# Shaping a minibinder for a bacterial alanine transaminase

A loop leucine, with a greasy side chain and a backbone able to form hydrogen bonds, lies at the heart of this site on a bacterial alanine transaminase. Facing it is a helical minibinder of 65 residues.

Target sequence: MISPGGRLYEQREAAYEGFRAIPGISCVKPMGALYLFPKVDVKRYNIKDDQKFLLDFLTEKKVLMVQGTGFNWPAPDHFRVVFLPTVEEIKSVAQRMAEFLKEYRQ

Starting binder: GPDYEAKLRQLAEKAKDNEKGMRQFLRIMSEIQRRIDDPQEFKAVFKKHAEKNPEVAAFFRIFFQ

Computed backbone of the complex, before any changes:
């Protein structure tokens, strides 16, 4: 029998550590099991269109996120990773975002 | 997983030639995710949107294949 609590803890730690290591990115440690909801410093990266950022990231790094404004978030600076990824996928997403943002400006 | 990565590659290729359709796909996805966490219910609701919106249907088929 798999230990459910261990996987959730590991996913939260991976998201928290991976995203907060990226300049201009913060991620609140999730209270529930289901959300990876990083905040992007849009001023740092000159992001003016949250959907364009998502399209650019999908195109270049093959990571799909959705904009927080579709969840009634009042600012276009939060994004949700679609699906609950494994620990390995969380680490890969964070690494791909770090690589993408090194040269990204809108 | 690996099947998910293949789907994202197909989405990215499709989006290159139809940015408007992909933007609408993203908007619908975020709106449904606000209310629905169950994968089967999510797919069923999204399918109804795709049936009403031809520019979204191609992206729906790729993502839910």
């Amino acid at each position: 029998m798999i230990s459910p609590g261990g996987r959730l803890y590991e996913q939260r730690e991976a998201a928290y550590e991976g995203f907060r290591a990226i300049p201009g990115i913060s991620c609140v440690k999730p209270m529930g099991a289901l959300y990876l909801f990083p905040k992007v410093d849009v001023k740092r990266y000159n992001i003016k269109d949250d959907q364009k950022f998502l399209l650019d990231f999908l195109t270049e790094k093959k990571v799909l996120m959705v904009q927080g404004t579709g969840f009634n978030w009042p600012a276009p600076d939060h994004f949700r990773v679609v699906f609950l990824p494994t620990v390995e996928e969380i680490k890969s997403v964070a690494q791909r975002m770090a690589e993408f943002l090194k040269e990204y400006r809108q | 997983g690996p099947d998910y990565e293949a789907k994202l590659r197909q989405l990215a290729e499709k989006a290159k030639d139809n940015e408007k359709g992909m933007r609408q796909f993203l908007r619908i996805m975020s709106e449904i995710q606000r209310r629905i966490d169950d994968p089967q219910e999510f797919k069923a609701v999204f399918k109804k949107h795709a049936e009403k919106n031809p520019e979204v249907a191609a992206f729906f088929r790729i993502f839910f294949q």

Every structure and outcome here is computed, and none has been confirmed by experiment. Each mutant is built on the running best, initially the starting binder, and all replacements are in the binder.

## 1. Met22Ala

Q: What's the verdict on Met22Ala?

A: Very favourable: predicted binding improves greatly, and this mutant becomes the running best. In the binder's second helix, Ala22 touches target Leu55 just as methionine did. Binder Lys16 gains contact with target Thr59 and binder Ser30 a hydrogen bond to target Gln67, while binder Leu8 and Glu19 lose some packing. The smaller side chain may let the helix settle more comfortably.

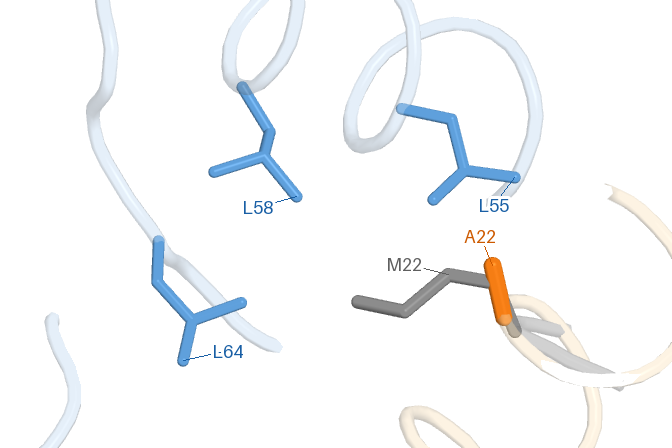
Met22Ala near target Leu55, Leu58 and Leu64, with the old side chain gray, the new one orange and target residues blue. Only one of the repeated predictions is pictured each time, with dashes for its possible hydrogen bonds; the discussion ignores those that don't recur across predictions.

## 2. Arg23Lys

Q: Compare Arg23Lys with the running best: which is predicted to bind more tightly?

A: The running best, by a wide margin. Like arginine, lysine at this second-helix position forms a salt bridge with target Asp49 and a backbone hydrogen bond to target Gln51, and it also touches target Leu55. These contacts do not explain the drop. Arginine's broad, flat guanidinium group may fit in a way that charge alone cannot reproduce.

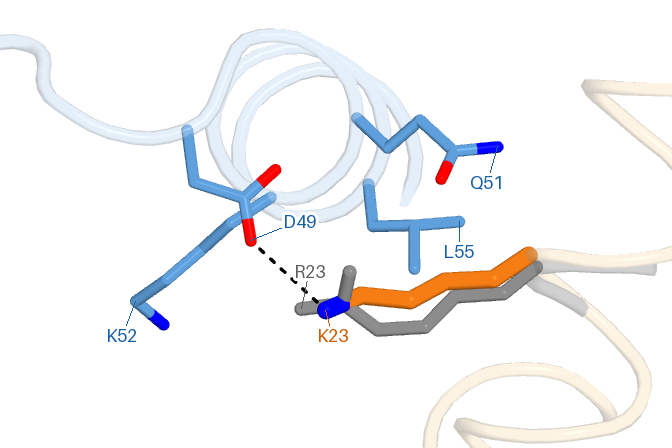
Arg23Lys beside target Asp49, Gln51 and Leu55.

## 3. Leu8Asn/Gln40Asn

Q: Would Leu8Asn/Gln40Asn be expected to raise or lower binding?

A: Raise it, most likely, so both replacements join Ala22 in the running best. In the first helix, Asn8 keeps leucine's contacts with target Lys62 and Val63 and adds a hydrogen bond to the backbone of target Leu64. A small amide suits a loop with backbone groups available. Binder Tyr4 also comes to rest against target Pro85, Glu89 and Val93, though binder Met29 and Ser30 lose contacts. Position 40, in the third helix, has no lasting target contact either way. Asn8 is the likelier contributor, but the pair is not separated.

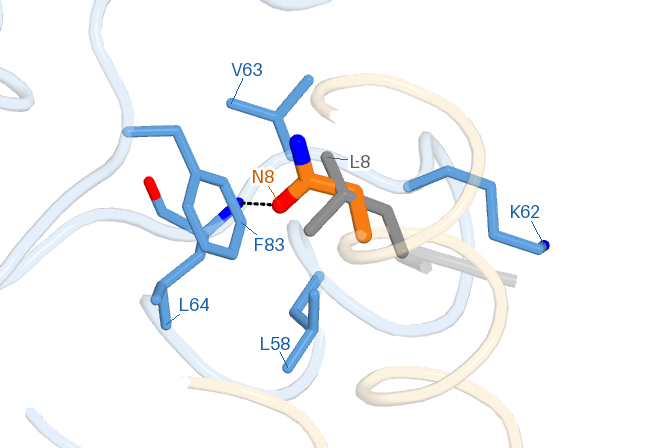
Leu8Asn beside target Lys62, Val63 and Leu64.

## 4. Arg27Leu/Met29Arg

Q: True or false: Arg27Leu/Met29Arg would boost predicted affinity.

A: False; modelled affinity goes down. Within the second helix, Leu27 lies against target Gln51, which arginine only grazed, and Arg29 takes over methionine's contact with target Val66. Binder Phe25 loses target Leu64, and binder Leu26 loses target Leu54. A charge beside a valine may be costly, although either replacement could be responsible.

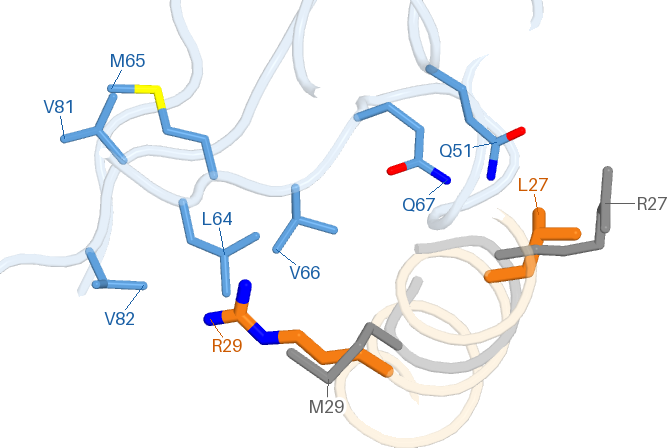
Arg27Leu/Met29Arg near target Gln51, Leu64 and Val66.

## 5. Asp37Leu/Phe42Met

Q: Does Asp37Leu/Phe42Met make the modelled binder stickier?

A: No, it is predicted to be less sticky. The binder's loop residue Asp37 brushes target Arg80, whereas leucine makes no consistent contact, and neither does either residue at position 42 in the third helix. Binder Leu26 and Met29 come away from target Leu54 and Val66, respectively, suggesting an indirect effect on how the second helix sits.

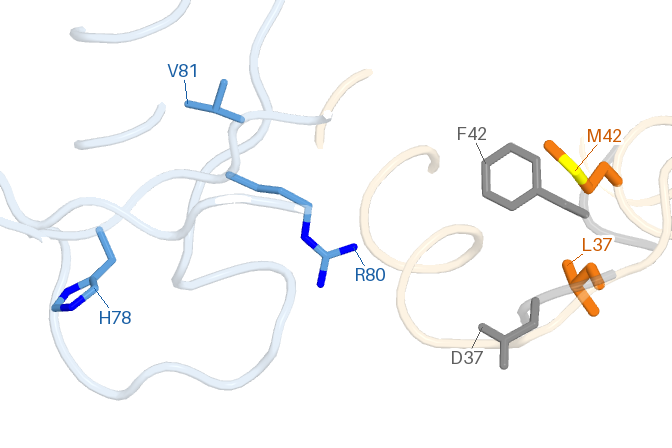
Asp37Leu/Phe42Met with target His78, Arg80 and Val81.

## 6. Pro39Arg

Q: In your view, is Pro39Arg a gain or a loss for predicted binding?

A: Seemingly a loss. Neither side chain at this third-helix position holds a target contact, so there is no direct explanation. Binder Ser30 gains contacts with target Gly70 and Phe71, but binder Leu26 again leaves target Leu54. Proline's rigidity may help set the start of its helix.

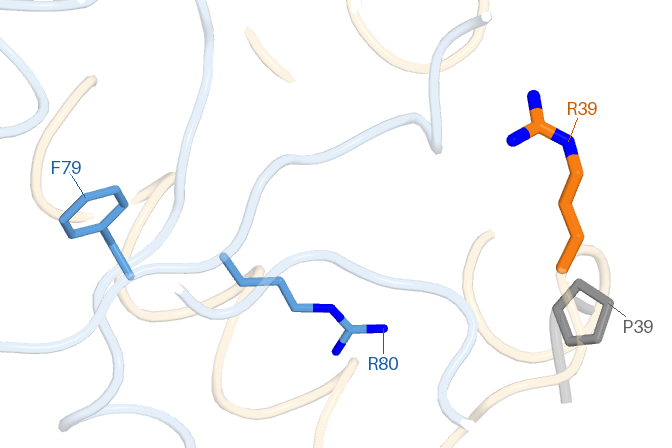
Pro39Arg with target Phe79 and Arg80.

## 7. Asn8Ala/Gln33Arg

Q: What's the verdict on Asn8Ala/Gln33Arg?

A: Unfavourable, with weaker predicted binding. Ala8 keeps target Lys62 but loses target Val63 and the hydrogen bond to target Leu64. Binder Tyr4 picks up a bond to that backbone while giving up its packing on target Pro85, Glu89 and Val93. In the second helix, Gln33 only skimmed target Val66, and Arg33 brings a positive charge close to target Arg80. Both lost packing and repulsion are plausible causes.

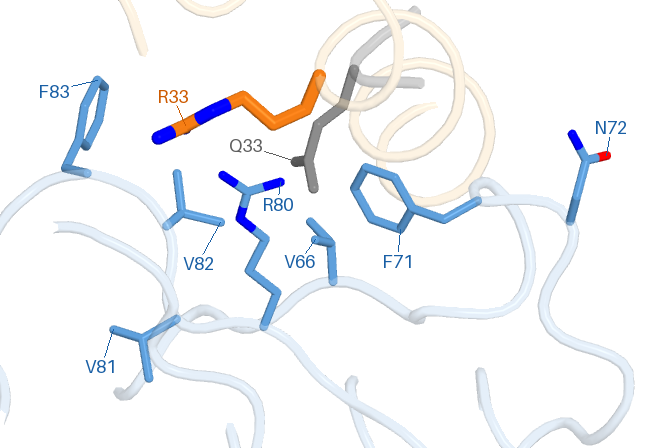
Gln33Arg near target Val66 and Arg80.

## 8. Glu5Arg

Q: Which is expected to bind more tightly, Glu5Arg or the running best?

A: The running best is. Glu5, in the first helix, forms a salt bridge with target Arg96 while sitting near the like-charged target Glu89. Arginine reverses this, pairing with Glu89 and crowding Arg96. Binder Asn8 also shifts its hydrogen bond from the backbone of target Leu64 to that of Lys62. The two salt bridges seem not to be interchangeable, perhaps because they position the helix differently.

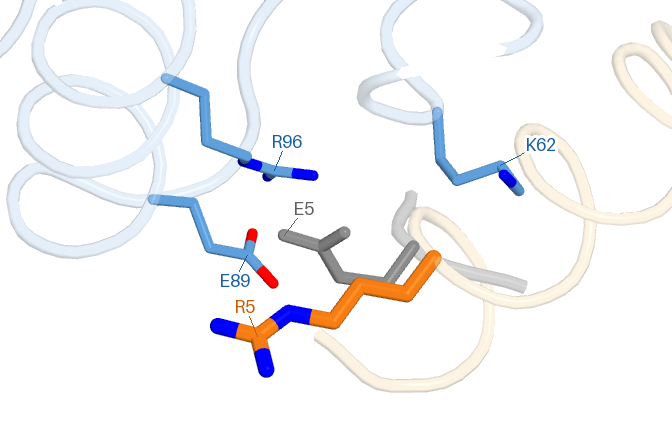
Glu5Arg near target Glu89 and Arg96.

## 9. Arg23Gln

Q: Relative to the running best, should Arg23Gln raise or lower modelled binding?

A: Lower it, most likely. Glutamine retains the backbone hydrogen bond to target Gln51 but loses arginine's other contacts there and the salt bridge to target Asp49. Binder Ala22 and Leu26 also lose packing. Since lysine kept the salt bridge and suffered a larger setback, arginine's shape and hydrogen bonding probably matter beyond its charge.

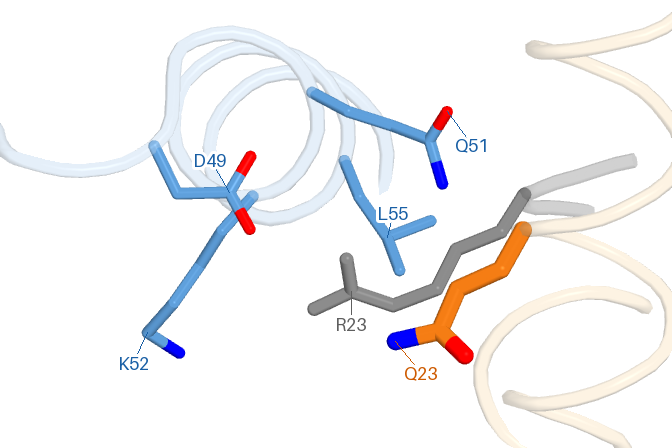
Arg23Gln beside target Asp49 and Gln51.

## 10. Phe63Ile

Q: True or false: Phe63Ile would increase computed affinity.

A: False; computed affinity stays about level, and Phe63 remains. From the binder's fourth helix, the ring rests on target Leu64, Val82 and Phe83, whereas isoleucine hardly reaches Val82. That packing appears dispensable.

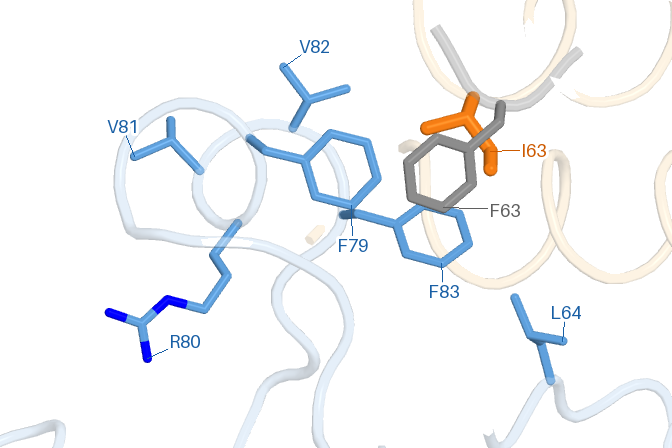
Phe63Ile near target Leu64, Val82 and Phe83.

## 11. Leu11Asp

Q: Is Leu11Asp predicted to make the binder stickier?

A: No, far less sticky in the prediction. Leu11, in the first helix, nestles against target Leu58, Leu64 and Phe83. With aspartate, no reliable bound arrangement emerges, so new contacts cannot be assigned. Burying a carboxylate among these hydrophobic side chains would strip away its water without supplying a partner, a likely reason for the loss.

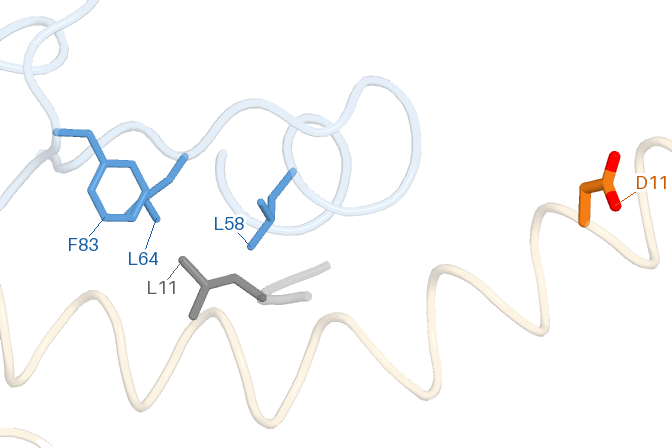
Leu11Asp near target Leu58, Leu64 and Phe83, with the mutant laid onto the earlier design's pose.

## 12. Arg27Pro/Arg34Pro

Q: Would you call Arg27Pro/Arg34Pro a predicted gain or loss for binding?

A: A loss, it seems. Position 27 remains at the fringe of target Gln51, with proline also grazing target Gln67. Position 34 trades target Thr69 for Phe71, and binder Met29 moves from target Val66 to Leu64. Proline lacks the backbone NH that helical hydrogen bonding uses, so these replacements may distort the second helix.

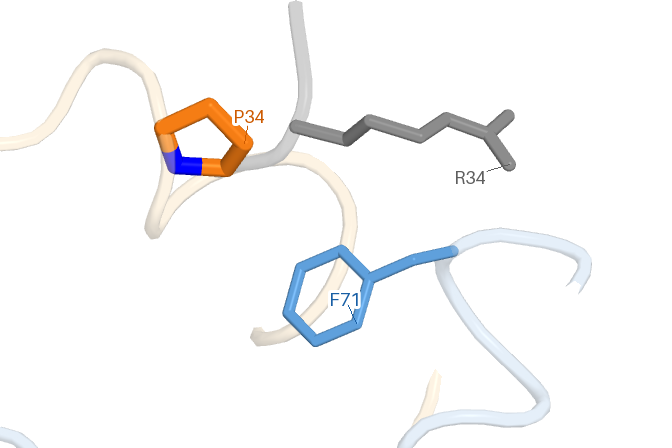
Arg34Pro beside target Phe71, with the old binder laid onto the new pose.

## 13. Arg34Tyr

Q: What's the verdict on Arg34Tyr?

A: Neutral. Predicted binding is essentially unchanged, and Arg34 stays. Both side chains lean on target Thr69 from late in the second helix, suggesting that this contact needs no positive charge.

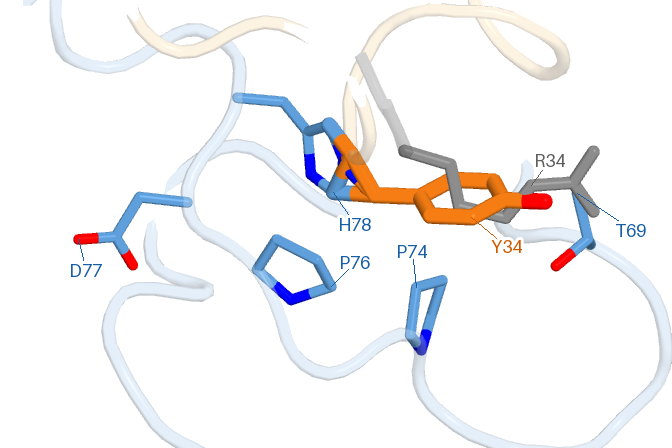
Arg34Tyr near target Thr69, with the old binder laid onto the new pose.

## 14. Asn8Met/Pro39Phe

Q: Set Asn8Met/Pro39Phe against the running best: which has the tighter predicted binding?

A: The running best, by far. Met8 touches target Lys62 but loses target Val63, and its side chain cannot replace the hydrogen bond to target Leu64. As in the Ala8 mutant, binder Tyr4 leaves target Pro85, Glu89 and Val93. Phe39 reaches target Met1 and Phe83, which proline did not, possibly reflecting a shifted pose. The blame cannot be divided between the replacements.

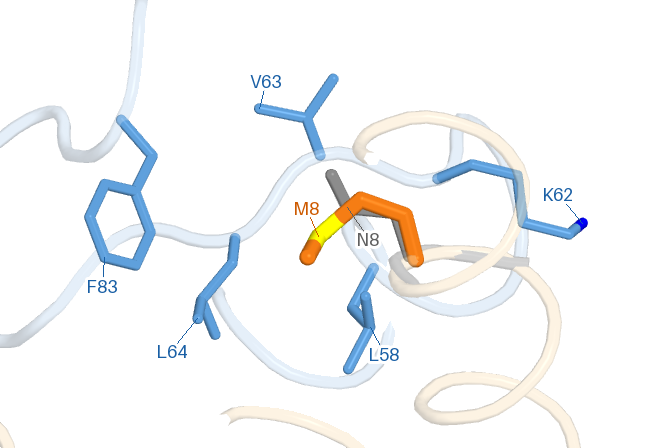
Asn8Met beside target Lys62, Val63 and Leu64.

## 15. Ser30Asp/Asp38Asn

Q: Would Ser30Asp/Asp38Asn be expected to raise or lower binding?

A: Neither; it would likely leave binding much the same, and it is not kept. In the second helix, Ser30 hydrogen-bonds to the backbone of target Gln67, while Asp30 lies against Gln67 and bonds to target Thr69. One polar contact may simply substitute for another. The binder's loop position 38 stays out of regular contact.

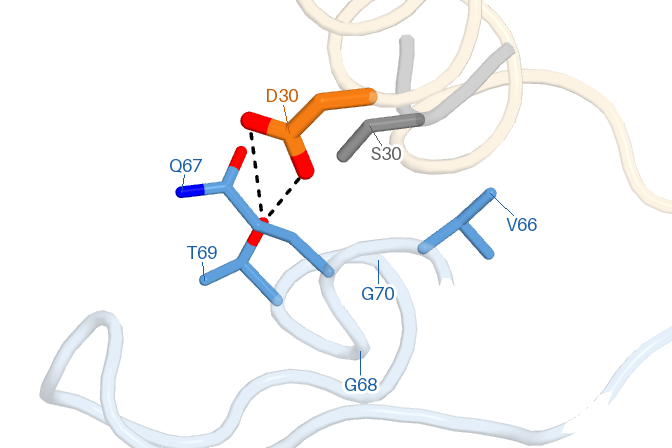
Ser30Asp beside target Gln67 and Thr69.

## 16. Gln33Met

Q: True or false: Gln33Met would boost predicted affinity.

A: False; modelled affinity holds roughly steady, so Gln33 stays. Methionine turns a glancing contact with target Val66 into real hydrophobic packing, but an added contact at this edge apparently counts for little.

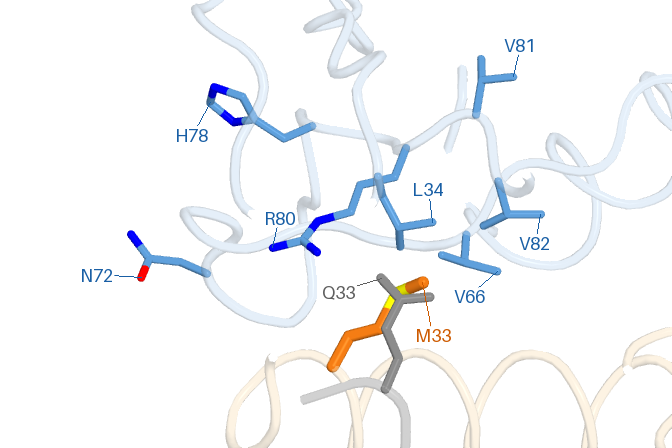
Gln33Met near target Val66, Arg80 and Val82.

## 17. Glu19Asp/Phe63Tyr

Q: Does Glu19Asp/Phe63Tyr make the binder stickier in the model?

A: No, it is predicted to be about equally sticky, and neither replacement is carried forward. Both acids at second-helix position 19 only brush target Leu55. Tyr63 keeps the ring's contacts with target Leu64 and Phe83 but loses Val82, consistent with the tolerance seen for isoleucine.

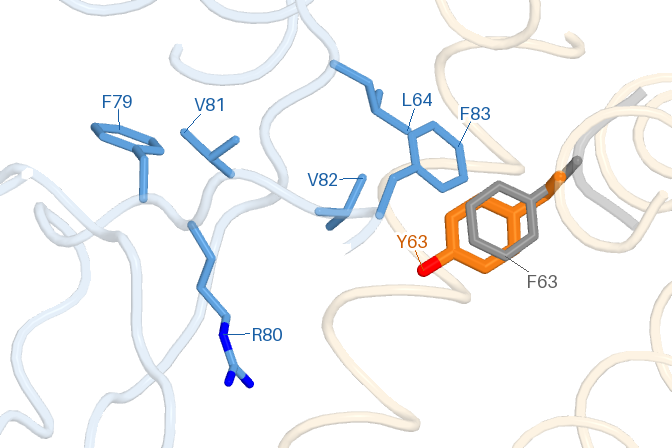
Phe63Tyr near target Leu64, Val82 and Phe83.

## 18. Arg23Tyr/Leu26Asp

Q: Do you expect Arg23Tyr/Leu26Asp to be a gain or a loss for binding?

A: Seemingly a large loss, with no dependable pose predicted. The mutant removes both the arginine that engages target Asp49 and Gln51 and the leucine that covers target Leu54 and Leu55. Tyrosine cannot form the salt bridge, and aspartate is poorly suited to a leucine surface. Either could be enough.

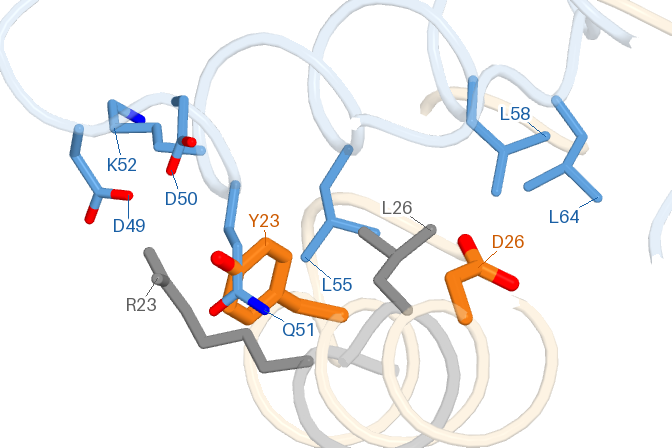
Arg23Tyr/Leu26Asp near target Asp49, Gln51 and Leu55, with the mutant laid onto the earlier design's pose.

## 19. Pro39Ile/Phe42Trp

Q: What's the verdict on Pro39Ile/Phe42Trp?

A: Unfavourable: computed binding weakens. Neither original third-helix residue has a lasting target contact. Ile39 adds none, and Trp42 just reaches target Arg80. The contacts leave the decline unexplained, though the binder's own packing may be disturbed.

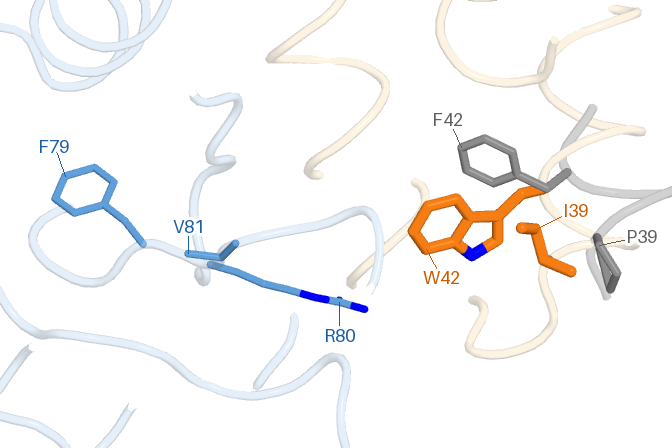
Pro39Ile/Phe42Trp with target Phe79, Arg80 and Val81.

## The best design and what this target wants

The overall best is mutant 3, carrying Leu8Asn/Met22Ala/Gln40Asn. Its interface is modelled with confidence, and its predicted binding is far better than the starting binder's.

Final binder: GPDYEAKNRQLAEKAKDNEKGARQFLRIMSEIQRRIDDPNEFKAVFKKHAEKNPEVAAFFRIFFQ

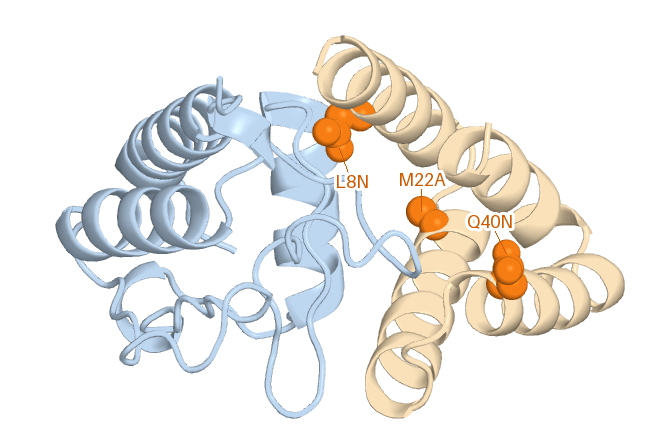
The final complex, with the target pale blue, the binder pale orange and the side chains that differ from the start as orange spheres.

The predictions favor a hydrophobic centre carried by the binder's first two helices. Leu11 covers target Leu58, Leu64 and Phe83, and Leu26 covers target Leu54 and Leu55, with Phe25 and Met29 alongside. Beside target Leu55, a small alanine at binder position 22 does much better than methionine.

Around that centre, they favor specific polar partners: arginine at 23 for target Asp49 and Gln51, and glutamate at 5 for target Arg96. Asn8, bonded to the backbone of target Leu64, accompanies Tyr4 packing near target Pro85, although its evidence comes only from paired replacements. Binder positions 19, 30, 33, 34, 38 and 63 tolerate some changes without gaining from them.

The predictions discourage an acid at binder position 11, charge reversal at 5, and even lysine in place of Arg23. Paired replacements also caution against an acid at 26, arginine at 29 or 33, and prolines in the second helix. Pro39 and Phe42 are best retained despite making no steady target contact, since every mutant that alters either is predicted to bind more weakly.